# Side-chain replacements in a minibinder for Cse2/CasB

The target is the type I-E CRISPR-associated protein Cse2/CasB from Methylococcales.

Target sequence: MSKPQDDYLKLIARYEQLDNGQKAMLRRASSPDDMMGIAAFYQLISATCFQLKQYEKQAAQLVYFLPWIEQRVKGKPLGRTLHEHGISEKRLFLVVRRESPDDLIQLRRIVQQIKPVAYADWSELGNLLFYWGKKNKHQLMRDFYLSSSSQTQEVIED

Starting minibinder: SPVDEREVVRIIMRYLTPRVLEMYHGLQEAHDSGDERRVLRAYLAILEEIERRNPTPRVRRAIRNVRRALAA

Predicted starting complex, target first:
């Protein structure tokens, strides 16, 4: 049986194969729970581990962001991307302090502000959203304040 | 940039197969190396694998763009 981390890129691939009308229906969701009322959601998650009933909430959380965050080969952690695009600490703290689903609704609003489009490596971002909770909110904050690419550049440069 | 990475990654995701996914991991490694030509060769290999079954104008255009970048 495939594990969540094995199927995040498959989920993106399946999204890219949806027609424009199906993509538009997914984009209209106002909250993660709205996904359960969208036929395209069930089409999307089929043939992945996310079709399992035990993962339905997590799958909805993934798909809630999927139309708004493009896959990139060496994408940065989401918190790093927010920092680099000038998202304020205040807005991020409002995400961290709110309970589900309001925290995710606010986070998606922030993501939607990034121009021309938010991007990440879904191999890592998938786990942030699938296991969304207090621990991953703290990880989002760490990534916002602590530069992994800055650390990488300093270590690599002679 | 001579190569539109967003377009190439969209093509890869649209035509993702187990083999293309395996090659995509090699692309991630090429990016980690910091060698731009290695990255371009990895993109080209993946796009040529995709073209074998999906010889569309979009895929062929992406291949031409990567080849042009490698020739520079």
């Amino acid at each position: 049986m495939s594990k969540p981390q094995d199927d995040y890129l498959k989920l993106i691939a399946r999204y890219e194969q949806l027609d424009n009308g199906q993509k538009a229906m997914l984009r209209r969701a106002s909250s993660p729970d709205d996904m359960m009322g969208i036929a395209a959601f069930y089409q999307l998650i089929s043939a992945t581990c996310f079709q399992l009933k035990q993962y339905e909430k997590q799958a909805a959380q993934l798909v809630y962001f999927l139309p708004w965050i493009e896959q990139r080969v060496k994408g940065k952690p989401l918190g790093r991307t927010l920092h680099e695009h000038g998202i304020s600490e205040k807005r991020l703290f409002l995400v961290v302090r709110r309970e589900s689903p309001d925290d995710l609704i606010q986070l998606r609003r922030i993501v939607q502000q990034i121009k021309p489009v938010a991007y990440a490596d879904w191999s890592e971002l998938g786990n942030l959203l699938f296991y969304w909770g207090k621990k991953n909110k703290h990880q989002l904050m760490r990534d916002f304040y602590l530069s992994s690419s800055s650390q990488t550049q300093e270590v690599i440069e002679d | 940039s001579p190569v539109d990475e967003r377009e190439v990654v969209r093509i890869i995701m649209r035509y993702l197969t187990p083999r293309v996914l395996e090659m995509y991991h090699g692309l991630q490694e090429a990016h980690d190396s910091g060698d731009e030509r290695r990255v371009l060769r990895a993109y080209l290999a993946i796009l040529e694998e995709i073209e074998r079954r999906n010889p569309t104008p979009r895929v062929r255009r992406a291949i031409r763009n990567v080849r042009r970048a490698l020739a520079a």

Every structure and binding outcome here is a computed prediction, with no measurement behind it.

## Step 1: V9S/M13F

What do a small polar group and an aromatic ring do in the binder's first helix?

Result: Predicted affinity is much higher, and both replacements are carried forward. Met13 touched target Ile12 and Gln71; Phe13 also reaches Leu9, Ala13 and Glu16, suggesting that its broad ring suits this largely nonpolar patch. Ser9 trades valine's packing against target Gln71 for a hydrogen bond to that residue's backbone. The credit cannot be divided between them.

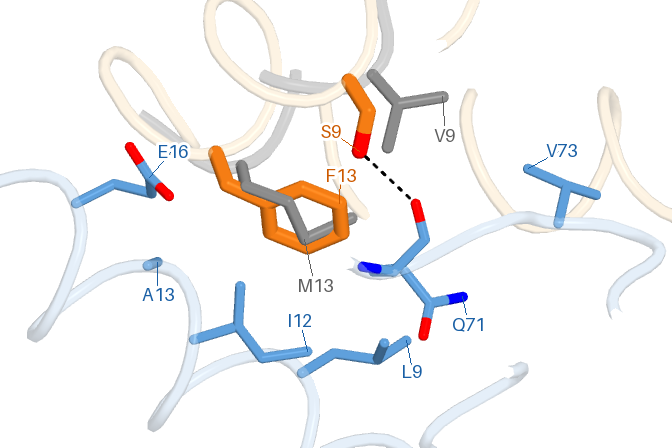
V9S/M13F near target Leu9, Ile12, Ala13 and Gln71, with old side chains gray, new ones orange and target residues blue. Here and below, any dashes link polar atoms that lie close in one sampled model; some don't hold up in repeat predictions, and the text doesn't count them.

## Step 2: R14K/L16I

How do conservative replacements fare in helix 1 and the following loop?

Result: This is a far poorer predicted binder than the best design so far. Arg14 hydrogen-bonded to target Gln17 and the backbone of Glu16, whereas Lys14 only grazes them. Ile16 touches target Ala13 as leucine did, though its branching might disturb the loop. Either replacement could be responsible.

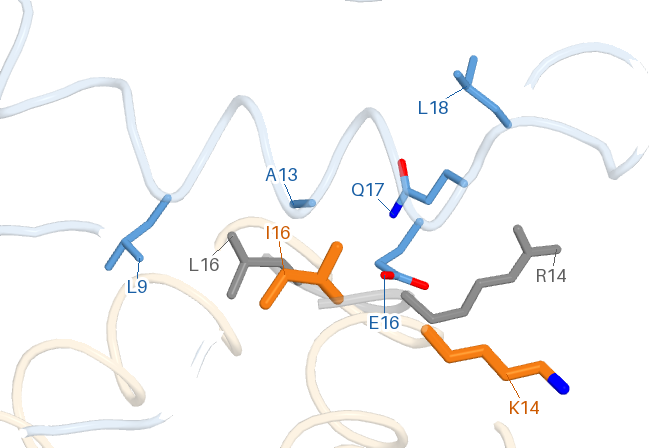
R14K/L16I beside target Ala13, Glu16 and Gln17.

## Step 3: F13M/L27S

What if methionine returns to position 13 while helix 2 takes a serine?

Result: Predicted affinity is far lower. No reliable bound arrangement emerges, so the new contacts are unknown. The pair removes both the Phe13 ring and the leucine resting on target Val73, plausibly thinning two hydrophobic patches at once.

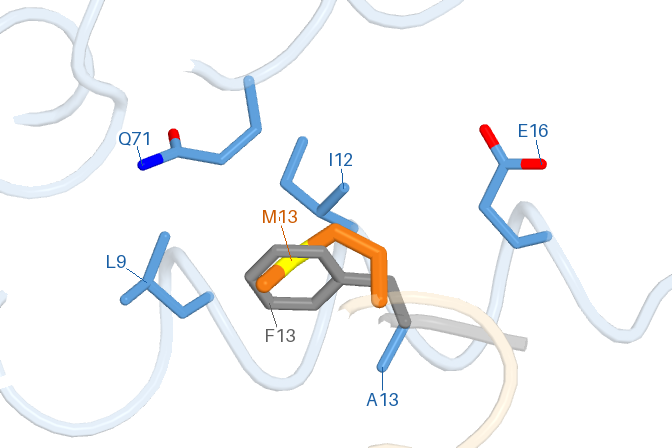
F13M among target Leu9, Ile12, Ala13 and Gln71.

## Step 4: Y24F

Does the hydroxyl of Tyr24, in binder helix 2, matter?

Result: The variant is predicted to bind much more weakly, and its placement is uncertain. Tyr24 lay against target Leu9 and Val73 and hydrogen-bonded to Gln71. Phenylalanine keeps the ring but cannot make that bond, a likely reason for the drop.

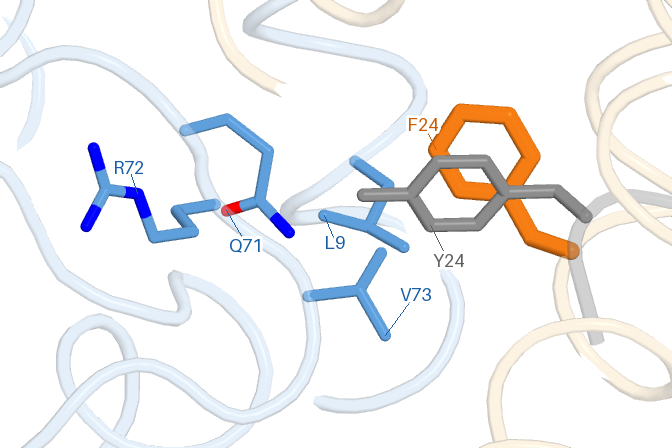
Y24F with target Leu9, Gln71 and Val73.

## Step 5: F13R

How does arginine compare with phenylalanine at binder position 13?

Result: It makes a far poorer predicted binder, with no dependable model of the complex. A charged side chain is probably ill suited to the nonpolar surface that Phe13 covered on target Leu9, Ile12 and Ala13.

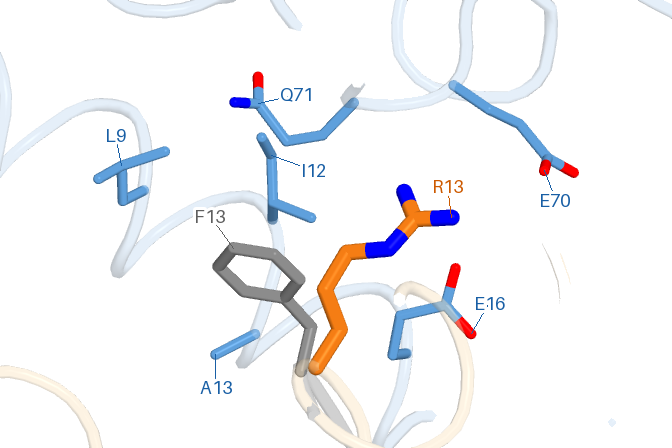
F13R laid onto the earlier design's pose, near target Leu9, Ile12 and Ala13.

## Step 6: S9V/Q28E

What happens when Val9 is restored and helix 2 takes a negative charge?

Result: Predicted affinity is much lower. Val9 packs against target Gln71 without serine's hydrogen bond. Glu28 keeps glutamine's contact with target Val73 and adds Lys74, but forms no salt bridge. Binder Leu21 and Tyr24 both lose target Leu9, which may outweigh the added contacts.

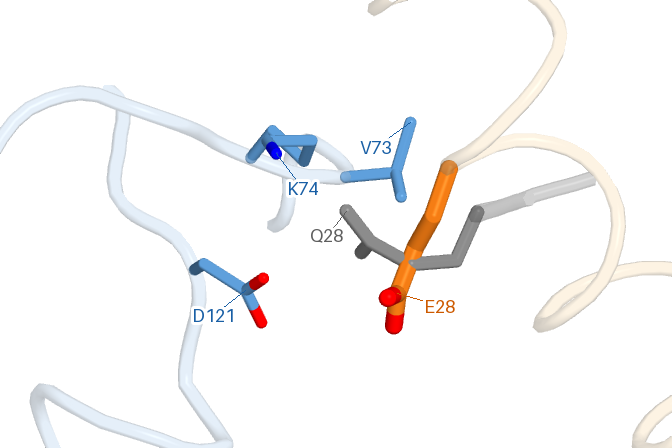
Q28E beside target Val73, Lys74 and Asp121.

## Step 7: L16K

What does a positive charge do in the binder's loop?

Result: The design is predicted to bind far more weakly and cannot be placed with confidence. Leu16 sat against target Ala13, whose methyl group offers nothing to a charge, so lysine is presumably a poor match.

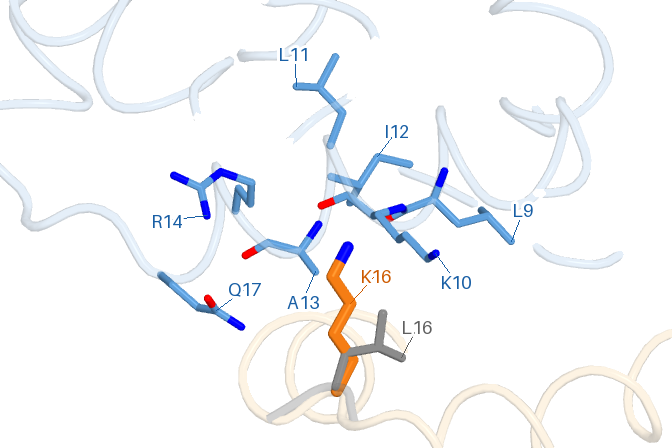
L16K laid onto the earlier design's pose, near target Leu9, Lys10 and Ala13.

## Step 8: Q28F

How does an aromatic ring fare at position 28 in helix 2?

Result: This is a much poorer predicted binder. Gln28 touched target Val73, seemingly a reasonable partner for phenylalanine. The site may need something more polar or flexible, but without a trustworthy pose that remains a guess.

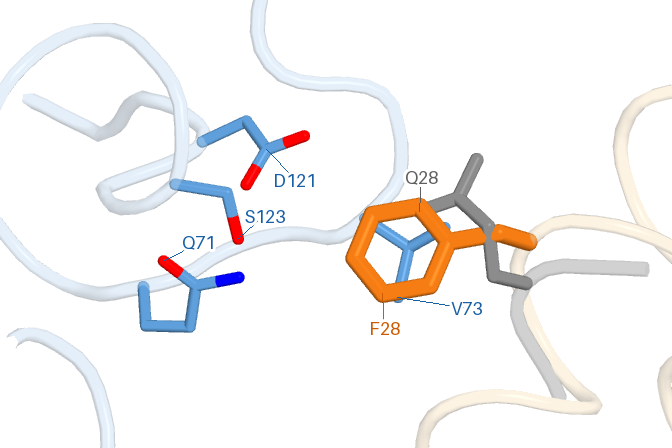
Q28F near target Val73, Asp121 and Ser123.

## Step 9: H31E

What if helix 2 presents a glutamate to target Lys74?

Result: Predicted affinity is far lower. Like histidine, Glu31 lies against target Val73 and Lys74, and no salt bridge appears. Binder Leu21 and His25 lose their contacts with target Asp6, but the local contacts do not explain the drop.

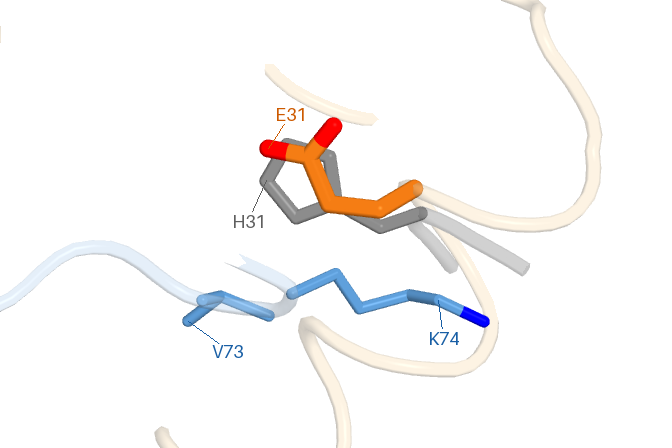
H31E against target Val73 and Lys74.

## Step 10: F13Y/R14K

How do close chemical relatives perform at two neighboring helix 1 positions?

Result: The pair is predicted to bind much more weakly, with no well-defined pose. Tyrosine may push a hydroxyl into the nonpolar patch around target Ile12, while lysine may miss arginine's bond to the target Glu16 backbone. Their effects cannot be separated.

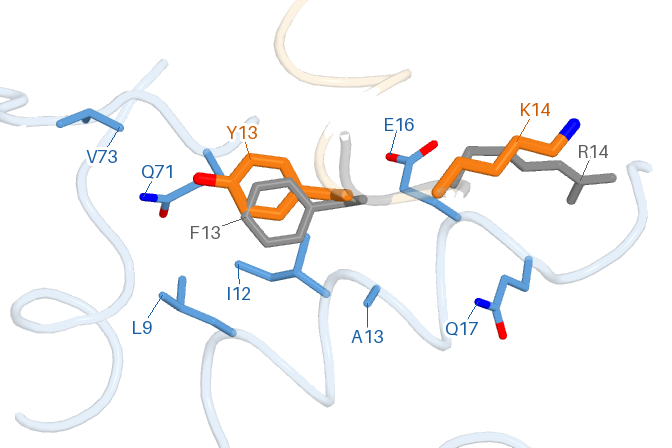
F13Y/R14K near target Ile12, Glu16, Gln17 and Gln71.

## Step 11: E5D/R6Q

What comes of shortening two side chains early in helix 1?

Result: A far poorer predicted binder emerges. Glu5 formed a salt bridge with target Arg72, and Arg6 with target Glu70. Asp5 makes no lasting contact, and neutral Gln6 merely brushes target Glu70 and Tyr119. Losing reach and charge together may explain the decline.

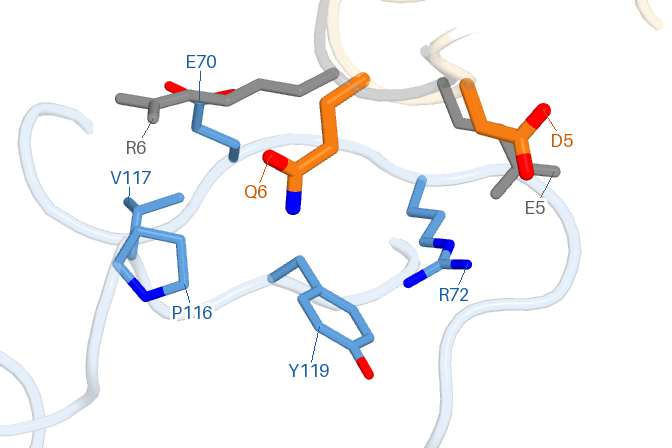
E5D/R6Q with target Glu70, Arg72, Val117 and Tyr119.

## Step 12: L16W

What does tryptophan do in the binder's loop?

Result: Predicted affinity is higher, and this becomes the best design so far. Leu16 touched only target Ala13, while Trp16 spans Ala13 and Leu9, probably burying more nonpolar surface. The gain comes even though binder Ser9 loses its hydrogen bond and binder Leu21 leaves target Leu9.

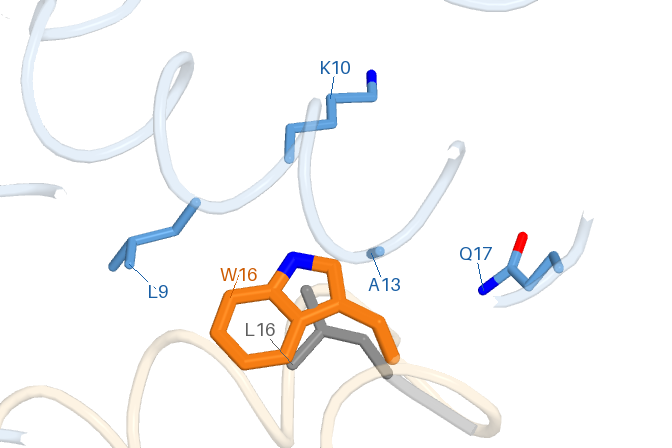
L16W beside target Leu9 and Ala13.

## Step 13: Y24F

With Trp16 in place, what is the effect of removing the binder's Tyr24 hydroxyl?

Result: Again the variant is predicted to bind far more weakly. Phe24 retains the packing against target Leu9 and Val73 but lacks the bond to Gln71, strengthening the case for the hydroxyl. Contacts with target Asp6 also disappear.

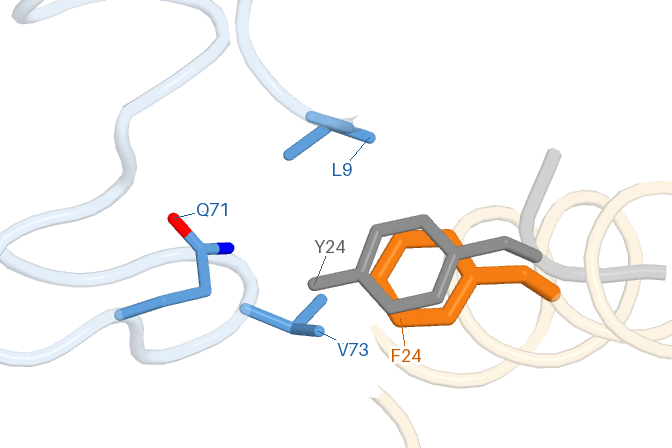
Y24F among target Leu9, Gln71 and Val73.

## Step 14: R14K/E51R

What if Lys14 is paired with a charge reversal in binder helix 3?

Result: Predicted affinity is about the same, and neither replacement is kept. Lys14 loses the bond to target Glu16, but its backbone still bonds to target Gln17. Position 51 has no steady target contact before or after. Arg14 therefore looks replaceable, at least in this setting.

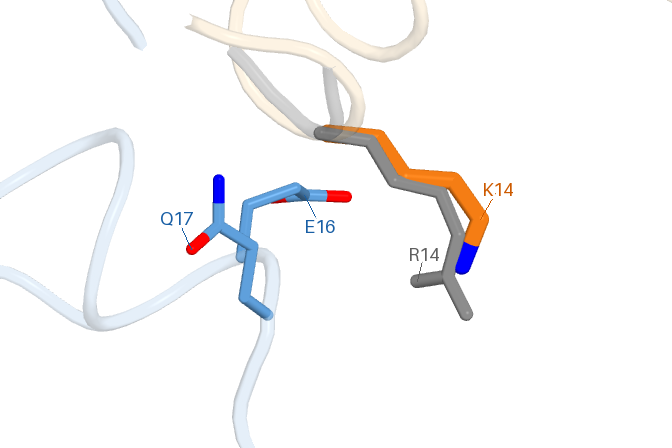
R14K next to target Glu16 and Gln17.

## Step 15: R6Q/Q28R

What happens when helices 1 and 2 exchange an arginine and a glutamine?

Result: Predicted binding is essentially unchanged, so the step 12 design stays. Gln6 hydrogen-bonds to target Tyr119 in place of arginine's salt bridge with Glu70, and binder Glu5 loses its own bridge. Arg28 swaps a hydrogen bond to target Ser123 for a salt bridge with Asp121. Gains and losses may cancel.

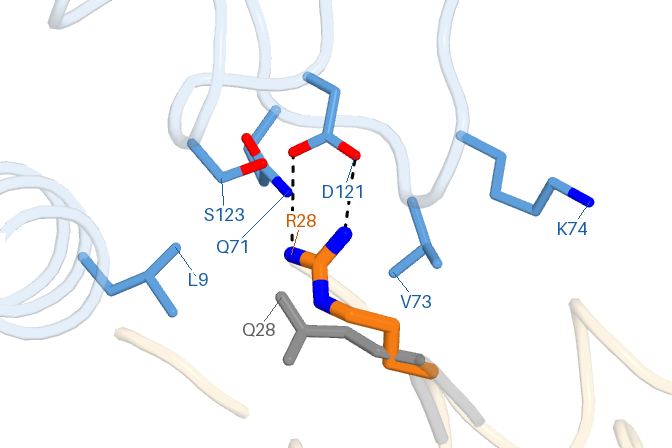
Q28R near target Val73, Asp121 and Ser123.

## Step 16: W16D/H25R

How do an acid in the loop and an arginine in helix 2 fare?

Result: Predicted affinity is much lower, and the binding geometry is unresolved. Aspartate cannot mimic tryptophan's cover of target Leu9 and Ala13, consistent with step 7. Replacing His25, which hydrogen-bonded to target Asp6, may also contribute.

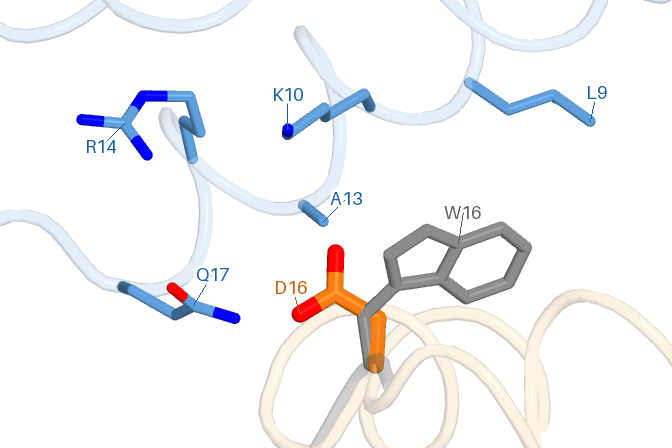
W16D laid onto the earlier design's pose, near target Leu9, Lys10 and Ala13.

## Step 17: S9Y

What does a large ring do at position 9 in helix 1?

Result: The variant is a poorer predicted binder. Ser9 had only a glancing contact with target Gln71; Tyr9 packs against target Gln71, Arg72 and Val73 and hydrogen-bonds to the Val73 backbone. Binder His25 loses its bond to target Asp6, so the bulk may shift the interface, though the contacts give no clear explanation.

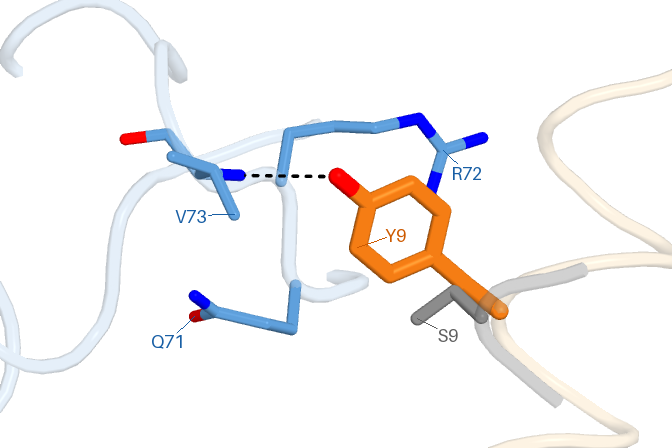
S9Y against target Gln71, Arg72 and Val73.

## The final design: V9S/M13F/L16W

The best design overall comes from step 12 and is predicted to bind far more tightly than the start, with a confidently modelled interface.

Final sequence: SPVDEREVSRIIFRYWTPRVLEMYHGLQEAHDSGDERRVLRAYLAILEEIERRNPTPRVRRAIRNVRRALAA

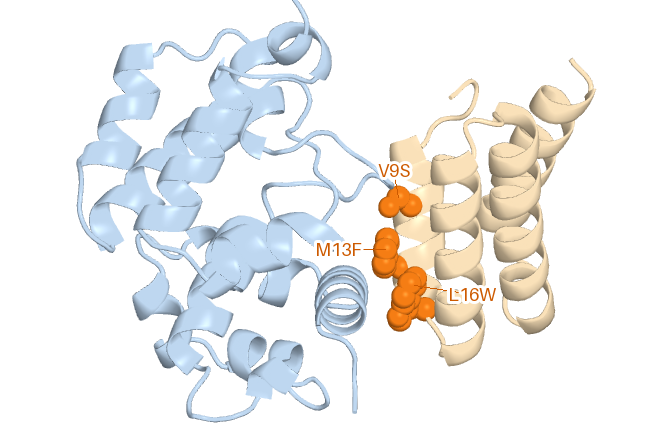
The final complex, with the target pale blue, the binder pale orange and the V9S/M13F/L16W side chains as orange spheres.

## What this target wants from a binder

The predictions favor aromatic cover of the target helix bearing Leu9, Ile12 and Ala13, supplied by binder Phe13 and Trp16. They also favor tyrosine at binder position 24, with its ring on target Leu9 and Val73 and its hydroxyl bonded to Gln71. Binder Leu27 and His31 add packing around target Val73, and small serine is the preferred option tried at position 9.

Polar contacts appear more negotiable. Binder Glu5, Arg6, Arg10 and Asp32 complement the charges on the target loop from Glu70 to Lys74, yet Gln6 is tolerated alongside Arg28, which supplies a different salt bridge.

The predictions argue against charge at binder positions 13 and 16, phenylalanine at 24 or 28, glutamate at 31, tyrosine at 9, and shortening 5 and 6 together. Extra contacts alone do not ensure higher predicted affinity.